Side-chain substitutions in an antibody Fv against small, acid-soluble spore protein I

The starting design was an antibody Fv: VH: EVQLVESGGGLVQPGGSLKLSCAASGFTLSNYNLNWVRQAPGKGLEWVARIESEIFGYDTYYADSVKDRFTISRDDSKNTAYLQMNNLKTEDTAVYYCARNFGFSPSSIEYWGQGTLVTVSS VL: QTVVTQEPSLTVSPGGTVTLTCGSSTGAVTTGNQPNWVQQKPGQAPRGLIGSTRLRFSGTPARFSGSLLGGKAALTLSGVQPEDEAEYYCLLRISGVQVFGGGTKLTVL

Its target was small, acid-soluble spore protein I: MDLNLRHAVIANVTGNNQEQLEHTIVDAIQSGEEKMLPGLGVLFEVIWQHASESEKNEMLKTLEGGLKPAE

Co-folded model of the target and the binder:
Amino acid sequence: MDLNLRHAVIANVTGNNQEQLEHTIVDAIQSGEEKMLPGLGVLFEVIWQHASESEKNEMLKTLEGGLKPAE
Amino acid sequence: EVQLVESGGGLVQPGGSLKLSCAASGFTLSNYNLNWVRQAPGKGLEWVARIESEIFGYDTYYADSVKDRFTISRDDSKNTAYLQMNNLKTEDTAVYYCARNFGFSPSSIEYWGQGTLVTVSS
Amino acid sequence: QTVVTQEPSLTVSPGGTVTLTCGSSTGAVTTGNQPNWVQQKPGQAPRGLIGSTRLRFSGTPARFSGSLLGGKAALTLSGVQPEDEAEYYCLLRISGVQVFGGGTKLTVL
Repeated sequence: MDLNLRHAVIANVTGNNQEQLEHTIVDAIQSGEEKMLPGLGVLFEVIWQHASESEKNEMLKTLEGGLKPAE
Repeated sequence: EVQLVESGGGLVQPGGSLKLSCAASGFTLSNYNLNWVRQAPGKGLEWVARIESEIFGYDTYYADSVKDRFTISRDDSKNTAYLQMNNLKTEDTAVYYCARNFGFSPSSIEYWGQGTLVTVSS
Repeated sequence: QTVVTQEPSLTVSPGGTVTLTCGSSTGAVTTGNQPNWVQQKPGQAPRGLIGSTRLRFSGTPARFSGSLLGGKAALTLSGVQPEDEAEYYCLLRISGVQVFGGGTKLTVL
């Protein structure tokens, strides 16, 4: 159990506006480093916990579509 | 306001040692990766070292030119980072900048200090 | 070993457009190299402009844009102003470490 990781990621981005949060997400994805994945996971957890049911449904549609095999 | 203030520069003879400090304010250092970058007089920027935040277990990385001679460290309780420089050479003469990464980025450097001059001369 | 290459100098007229490039001896530059652009005016500390290829930091004027172009990172200044006269460094992440280019001296005439 490493509560310090979740807390540290949240503390790093707390107070950031949407443009700064977008930059953080894009930077983590573009790094290609596996060590970035827990940080992205923490951000997704925050999004999920604060999303409405409608927003969750849209996110799930996008995720399902992105996971489909290419044809 | 994010600020980084370097100190501890000065004149030292070849083979000597020096410890630089970087005092951070306006943010909690433990959440951020930090770099030392140097600039020899009249030359370009050279990345020296990075120490990663608590998020990544405080891993350290060094340029080949300083590996095994320099040690980057941090004391998050003092909001301060350090560069211990041993076995200094004349080619280590430079202004040394402390620089903070954006977010928890492993690479993107956003904020810079004013620098501290290290002169290695006999 | 790894060399990051920038034009040594470029000249542009006020109001003009100029593109600075940043290449790597290891191959084509991609978003995975996370190109980072830094400005340094004479006698001043460096200032971060752009990270992650195209993402402007807070306070970076909109006339600065980042991209990938022909296998290199690129910094384009549109509507150049006299205060943009400076040295511009690119920084690439390569094999876990970071490598600065030699810098481009931009002269505004």

All complexes here were modelled and all outcomes predicted from them, not measured. Numbering runs sequentially along each chain rather than by an antibody scheme, and binder residues are marked heavy or light.

The Fv sat against a largely helical surface. In CDR-H3, heavy F104 lay against target V9, N12, T24, M36 and G39, while heavy S105 and S108 hydrogen-bonded to target D27. CDR-H1 met target N12, and CDR-H2 reached from target L5 to K35. The light chain ran along target H23, V26, D27, Q30, S31 and E33.

1. Heavy S105→K replaced a CDR-H3 serine that hydrogen-bonded to target D27. The predicted effect on affinity was severely detrimental, and the start remained the running best. The mutant could not be placed reliably on the target. Lysine can pair with aspartate, but its long side chain probably did not fit here.

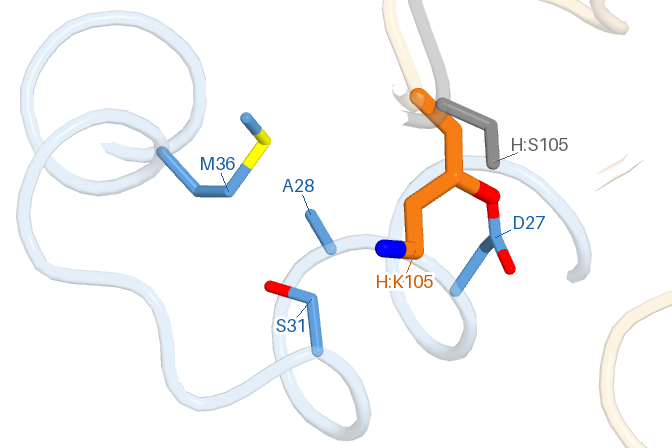
Heavy S105→K is shown near target D27, A28, S31 and M36, with the old side chain gray, the new one orange and target residues blue. Each close-up shows one of several predicted models, with close polar atoms joined by dashes; the text goes by what most predictions agree on, which may be fewer bonds.

2. Light Q34→L changed a CDR-L1 glutamine that hydrogen-bonded to the side chain and backbone of target D27 and touched target Q30 and S31. According to the structural model, binding was essentially unaffected, and the substitution was not kept. Leucine retained the packing without the hydrogen bonds, and heavy P106 lost touch with target S31. The other partners of target D27 may have sufficed.

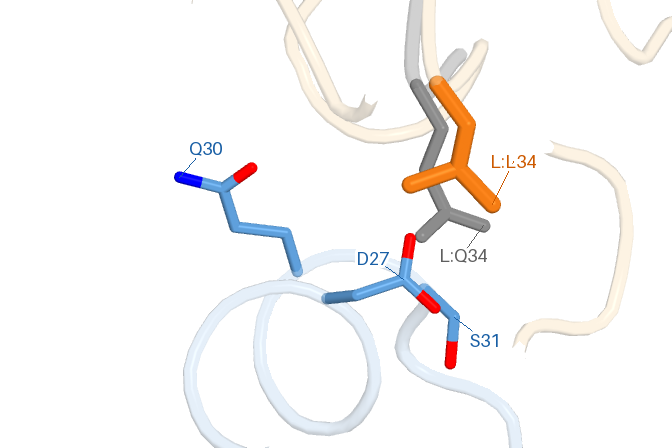
Light Q34→L is shown beside target D27, Q30 and S31.

3. Heavy G103→H + F104→R + P106→G rewrote part of CDR-H3. The glycine backbone had bonded to target N12, the phenylalanine had covered the patch around target V9 and M36, and the proline had touched target S31 and M36. With these installed, the Fv was predicted to be a far inferior binder, and they were dropped. No dependable pose emerged. Putting a charge on a largely nonpolar patch was a plausible cause, though the loop's shape may also have changed.

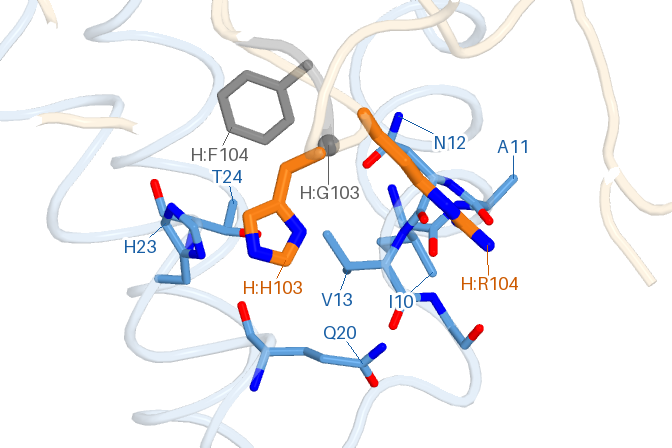
Heavy G103→H + F104→R are laid onto the earlier design's pose near target N12, V13, Q20 and T24.

4. Light T31→L altered a CDR-L1 residue resting on target Q30. Predicted target engagement was comparable to the running best, so threonine stayed. Leucine touched the same glutamine and nothing new, suggesting that its extra nonpolar surface had little to cover.

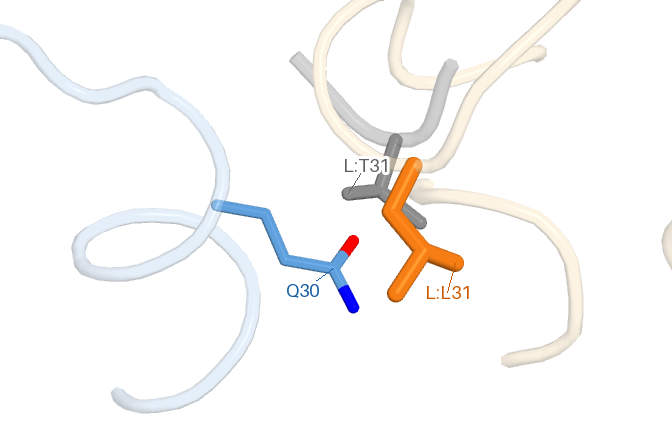
Light T31→L is shown beside target Q30.

5. Light S52→F replaced a CDR-L2 serine that lay against target D27 and hydrogen-bonded to it. The expected effect on affinity was detrimental, and serine was retained. The model gave no trustworthy placement. A bulky ring with no hydrogen-bond donor probably suited the closely surrounded aspartate poorly.

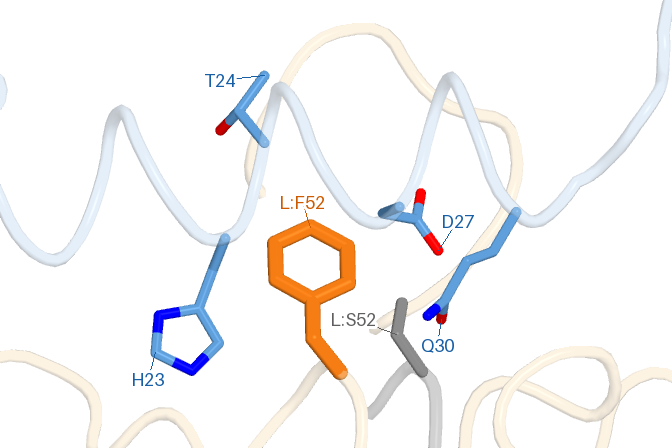
Light S52→F is shown with target H23, T24, D27 and Q30.

6. Heavy E52→K reversed the charge of a CDR-H2 residue that formed a salt bridge with target K35. According to the model, this decreased binding, and it was set aside. The resulting pose was uncertain, but the likely explanation was that an attraction had become a repulsion between lysines.

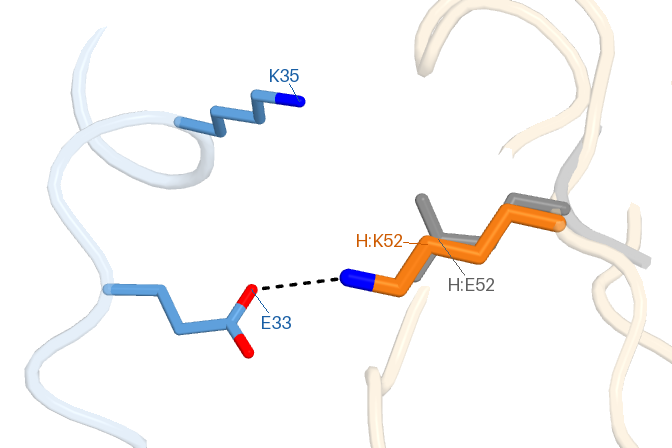
Heavy E52→K is shown with target E33 and K35.

7. Heavy G103→T added a side chain where the CDR-H3 backbone bonded to target N12. With threonine installed, the Fv was predicted to be an equivalent binder, and glycine stayed. The backbone bond gave way to packing against target T24, perhaps an even trade. Glycine was evidently not indispensable here.

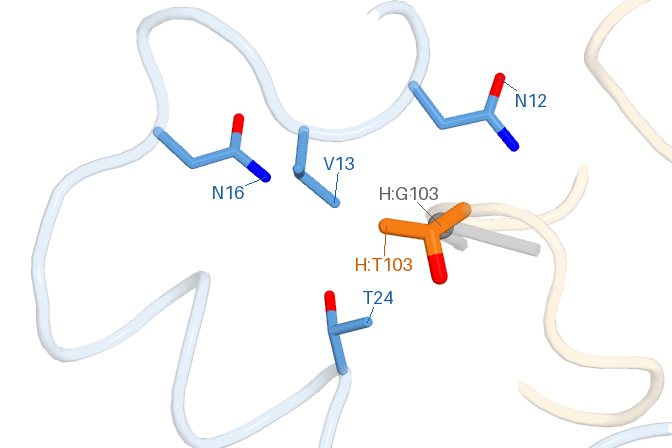
Heavy G103→T is shown among target N12, V13, N16 and T24.

8. Light L55→F enlarged a CDR-L2 residue lying on target H23 and V26. Predicted engagement improved greatly, and this mutant became the running best. The ring kept both contacts and reached target E22. In CDR-H3, heavy F104 gained contact with target A28, heavy S105 packed against target D27, and heavy S107 hydrogen-bonded to that aspartate. The broader side chain probably covered the helix more fully and may have helped seat the neighbouring loop.

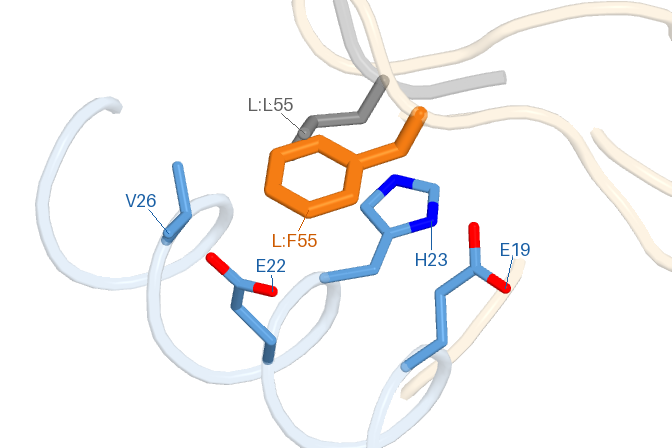
Light L55→F is shown with target E19, E22, H23 and V26.

9. Heavy N31→S shortened a CDR-H1 residue that touched target N12 and bonded to it through the backbone. No appreciable effect on affinity was predicted, and it was not carried forward. Serine preserved both interactions, and both it and heavy E54 now touched target A8. A backbone bond can survive a change of side chain, which may explain the tolerance.

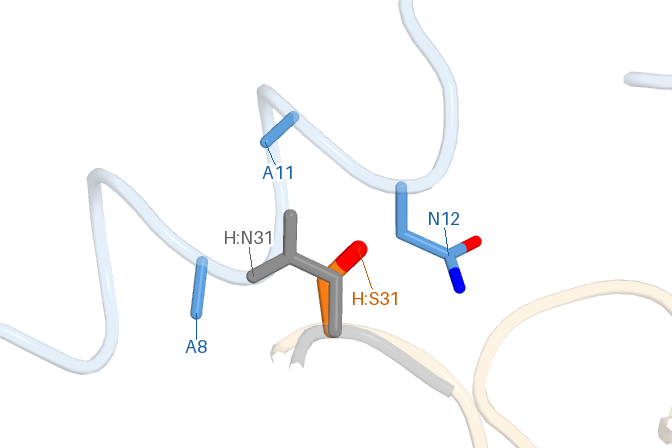
Heavy N31→S is shown beside target A8, A11 and N12.

10. Heavy G103→L + heavy F104→R + light F57→Y changed both chains. Both heavy residues had made backbone bonds to target N12, heavy F104 had packed against target V9, T24, A28, M36 and G39, and light F57, in CDR-L2, had touched target H23. The model indicated decreased binding, and the set was discarded. Leucine touched target N12 and T24, and tyrosine stayed on target H23, but arginine reached only target N12. Heavy N31 and Y32 also lost contacts with that asparagine. Losing the heavy F104 ring was the likeliest cause, although no mutant isolated it.

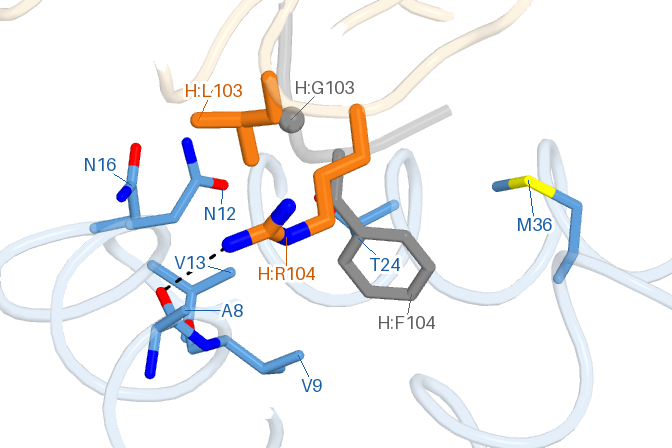
Heavy G103→L + F104→R are shown with target V9, N12, T24 and M36.

11. Heavy Y32→G + heavy F102→L + light G51→R removed two aromatic rings and added a framework charge. The CDR-H1 tyrosine had packed against target N12 and bonded to its backbone, the CDR-H3 phenylalanine had lain on target Q20, H23 and T24, and the glycine had only grazed target H23. So altered, the Fv was expected to be a far inferior binder, and none was kept. No reliable pose was found. Lost packing and crowding by arginine were both plausible, but could not be separated.

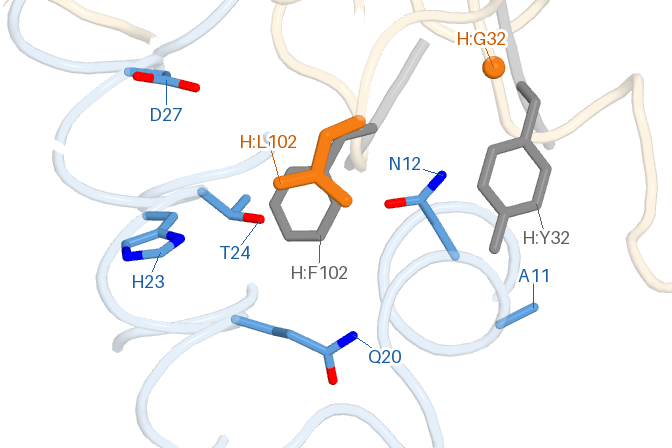
Heavy Y32→G + F102→L are shown with target N12, Q20, H23 and T24.

12. Light F55→H put a smaller, more polar ring where phenylalanine touched target E22, H23 and V26. Computed engagement fell relative to the running best, so phenylalanine stayed. Histidine kept target H23 and V26 but, like the original leucine, missed target E22. This suggested that the site rewarded a broad nonpolar face more than aromatic character alone.

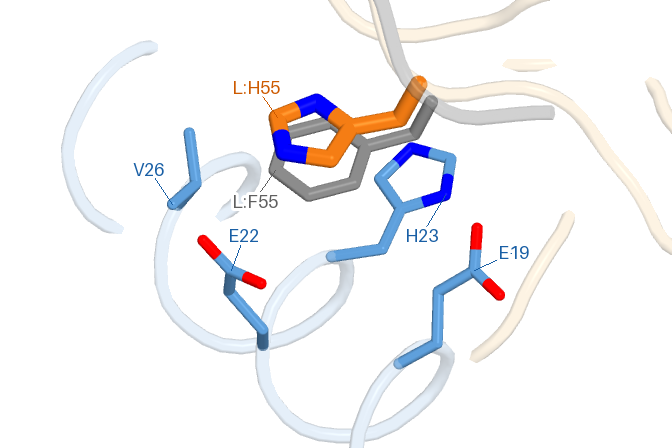
Light F55→H is shown with target E19, E22, H23 and V26.

13. Heavy P106→T replaced a CDR-H3 proline that by then rested only on target M36. The predicted effect on affinity was beneficial, making this the running best. Threonine kept that contact and hydrogen-bonded to target E33, which proline cannot do and which may explain the gain. The surroundings shifted too: heavy F104 exchanged target A28 for V13, heavy E54 met target A8, and heavy R50 came close to the like-charged target K35. Target D27 lost its packing with heavy S105 and its bond to heavy S107.

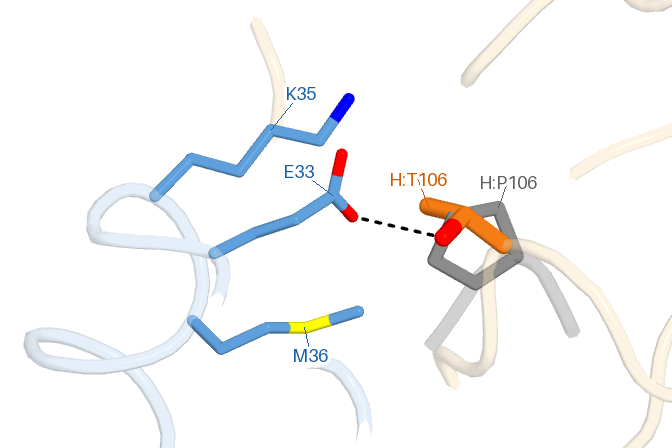
Heavy P106→T is shown beside target E33, K35 and M36.

14. Heavy N31→L + heavy L34→I + light F57→Y changed the asparagine on target N12, a CDR-H1 leucine with no lasting target contact, and the ring on target H23. With these installed, the Fv was predicted to be a superior binder, and all were carried forward. Heavy L31 kept the backbone bond and packed against target A8, A11 and N12, while the other two positions gained no partners. Heavy S107 bonded to target D27 again and heavy S108 to target H23, whereas light R93 left target S31 and heavy F104 lost a contact with target L43. Leucine covering the alanines was a reasonable explanation, but the credit belonged to the set.

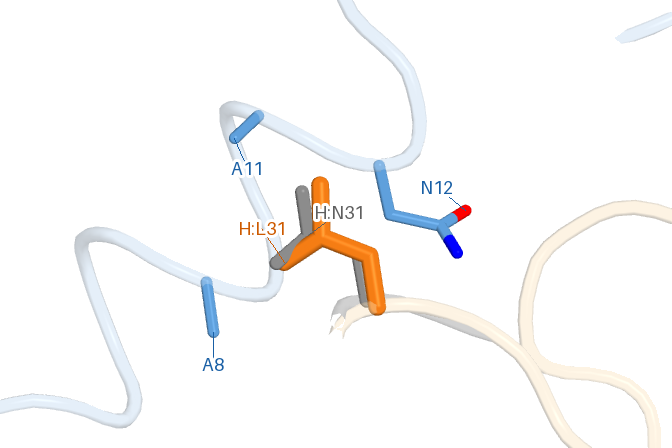
Heavy N31→L is shown beside target A8, A11 and N12.

15. Heavy L31→F enlarged the residue now lying on target A8, A11 and N12. Modelled engagement was comparable to the running best, and leucine stayed. The ring added target H7, heavy F104 regained target L43, and light R93 returned to target S31, but heavy S108 lost its bond to target H23. The wider contact apparently brought no net benefit.

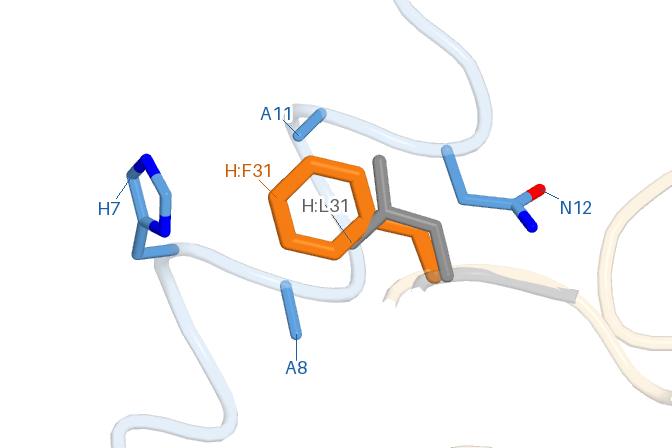
Heavy L31→F is shown with target H7, A8, A11 and N12.

16. Light R93→K exchanged a CDR-L3 arginine that packed against target E33 and formed a salt bridge with it. Little effect on affinity was expected from the model, and arginine was retained. Lysine lost the packing but kept the bridge, suggesting that charge mattered more than shape.

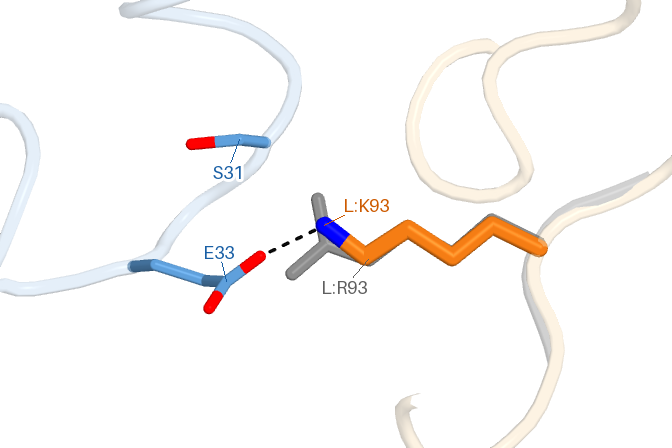
Light R93→K is shown beside target S31 and E33.

17. Heavy S107→K + light S52→P + light R93→S replaced, respectively, a CDR-H3 serine bonded to target D27, a serine bonded to target H23 and D27, and the arginine paired with target E33. According to the model, binding decreased, and the set was dropped. Lysine took over the bridge to target E33, proline merely touched target D27, and light S93 made no stable contact. Heavy T106 moved from target M36 to K35, heavy Y32 lost its bond to target N12, and heavy F102 left target Q20, although light G51 gained a backbone bond to target H23. The combined losses probably outweighed the new interactions.

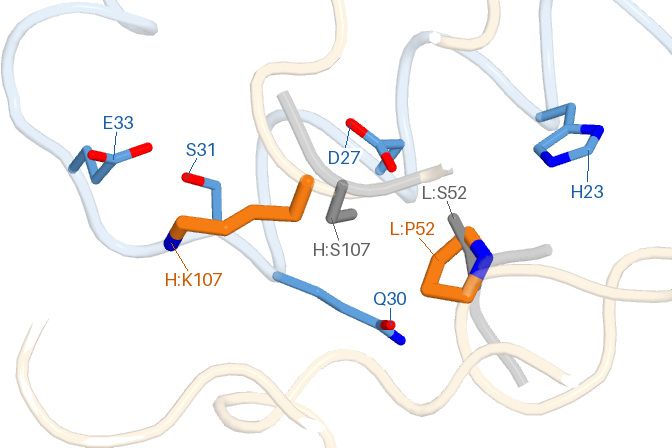
Heavy S107→K + light S52→P are shown with target H23, D27, S31 and E33.

18. Light Q34→L was tried again on the newer background, where glutamine still bonded to target D27 and touched target Q30 and S31. With leucine installed, the Fv was predicted to be an equivalent binder, and glutamine stayed. Leucine packed against all three without hydrogen bonds. Heavy S107 and S108 lost their respective bonds to target D27 and H23, while heavy F104 gained target L43. Added packing may have offset the polar losses.

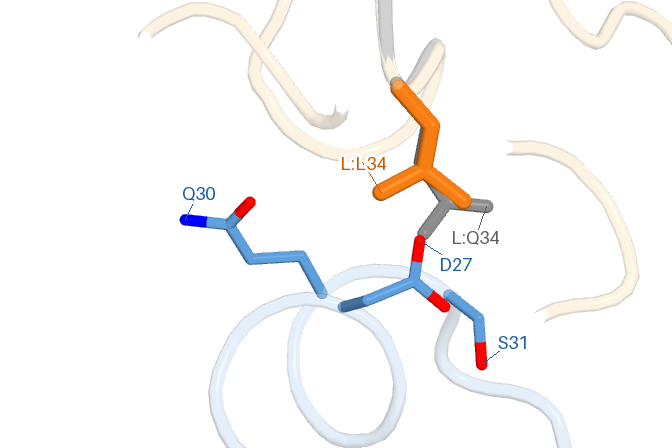
Light Q34→L is shown with target D27, Q30 and S31.

The overall best was mutant 14, predicted to bind far better than the start: VH: EVQLVESGGGLVQPGGSLKLSCAASGFTLSLYNINWVRQAPGKGLEWVARIESEIFGYDTYYADSVKDRFTISRDDSKNTAYLQMNNLKTEDTAVYYCARNFGFSTSSIEYWGQGTLVTVSS VL: QTVVTQEPSLTVSPGGTVTLTCGSSTGAVTTGNQPNWVQQKPGQAPRGLIGSTRFRYSGTPARFSGSLLGGKAALTLSGVQPEDEAEYYCLLRISGVQVFGGGTKLTVL

It carried heavy N31→L + L34→I + P106→T and light L55→F + F57→Y, and its interface was modelled with confidence. In that complex light R54 formed a salt bridge with target E22. Heavy T106 touched target M36 but no longer bonded to target E33, leaving the reason for its benefit uncertain.

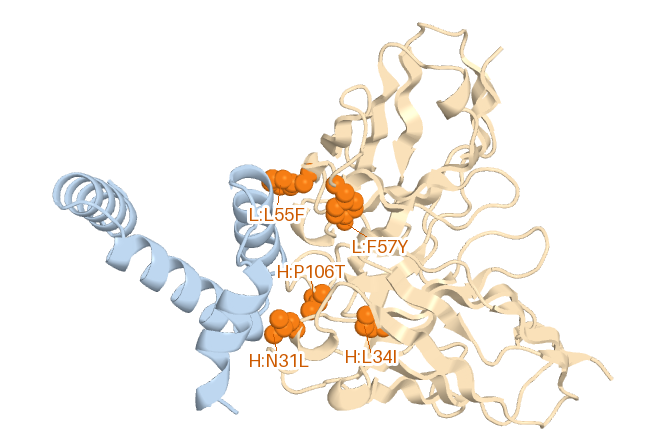
The final complex is shown with the target pale blue, the binder pale orange and the side chains that differ from the start as orange spheres.

For this target, the predictions favored broad nonpolar side chains against the helices: heavy F104 on the patch around target V9 and M36, heavy F102 on target Q20, H23 and T24, and light F55 across target E22, H23 and V26. The evidence was clearest for light F55, since the other two were changed only in combinations. Threonine was preferred to proline at heavy 106, and leucine at heavy 31 belonged to a favorable set, lying alongside heavy Y32 on target N12.

Among polar contacts, the predictions favored small hydrogen-bond donors at heavy 105 and light 52 around target D27, and an acid at heavy 52 opposite target K35. Either arginine or lysine served at light 93 opposite target E33, while light 31, light 34 and heavy 103 tolerated the single substitutions tried. The changes to avoid were bulk in place of those serines, a positive charge at heavy 52, a smaller ring at light 55 and, less certainly, stripping the heavy chain's aromatic contacts or putting arginine at heavy 104.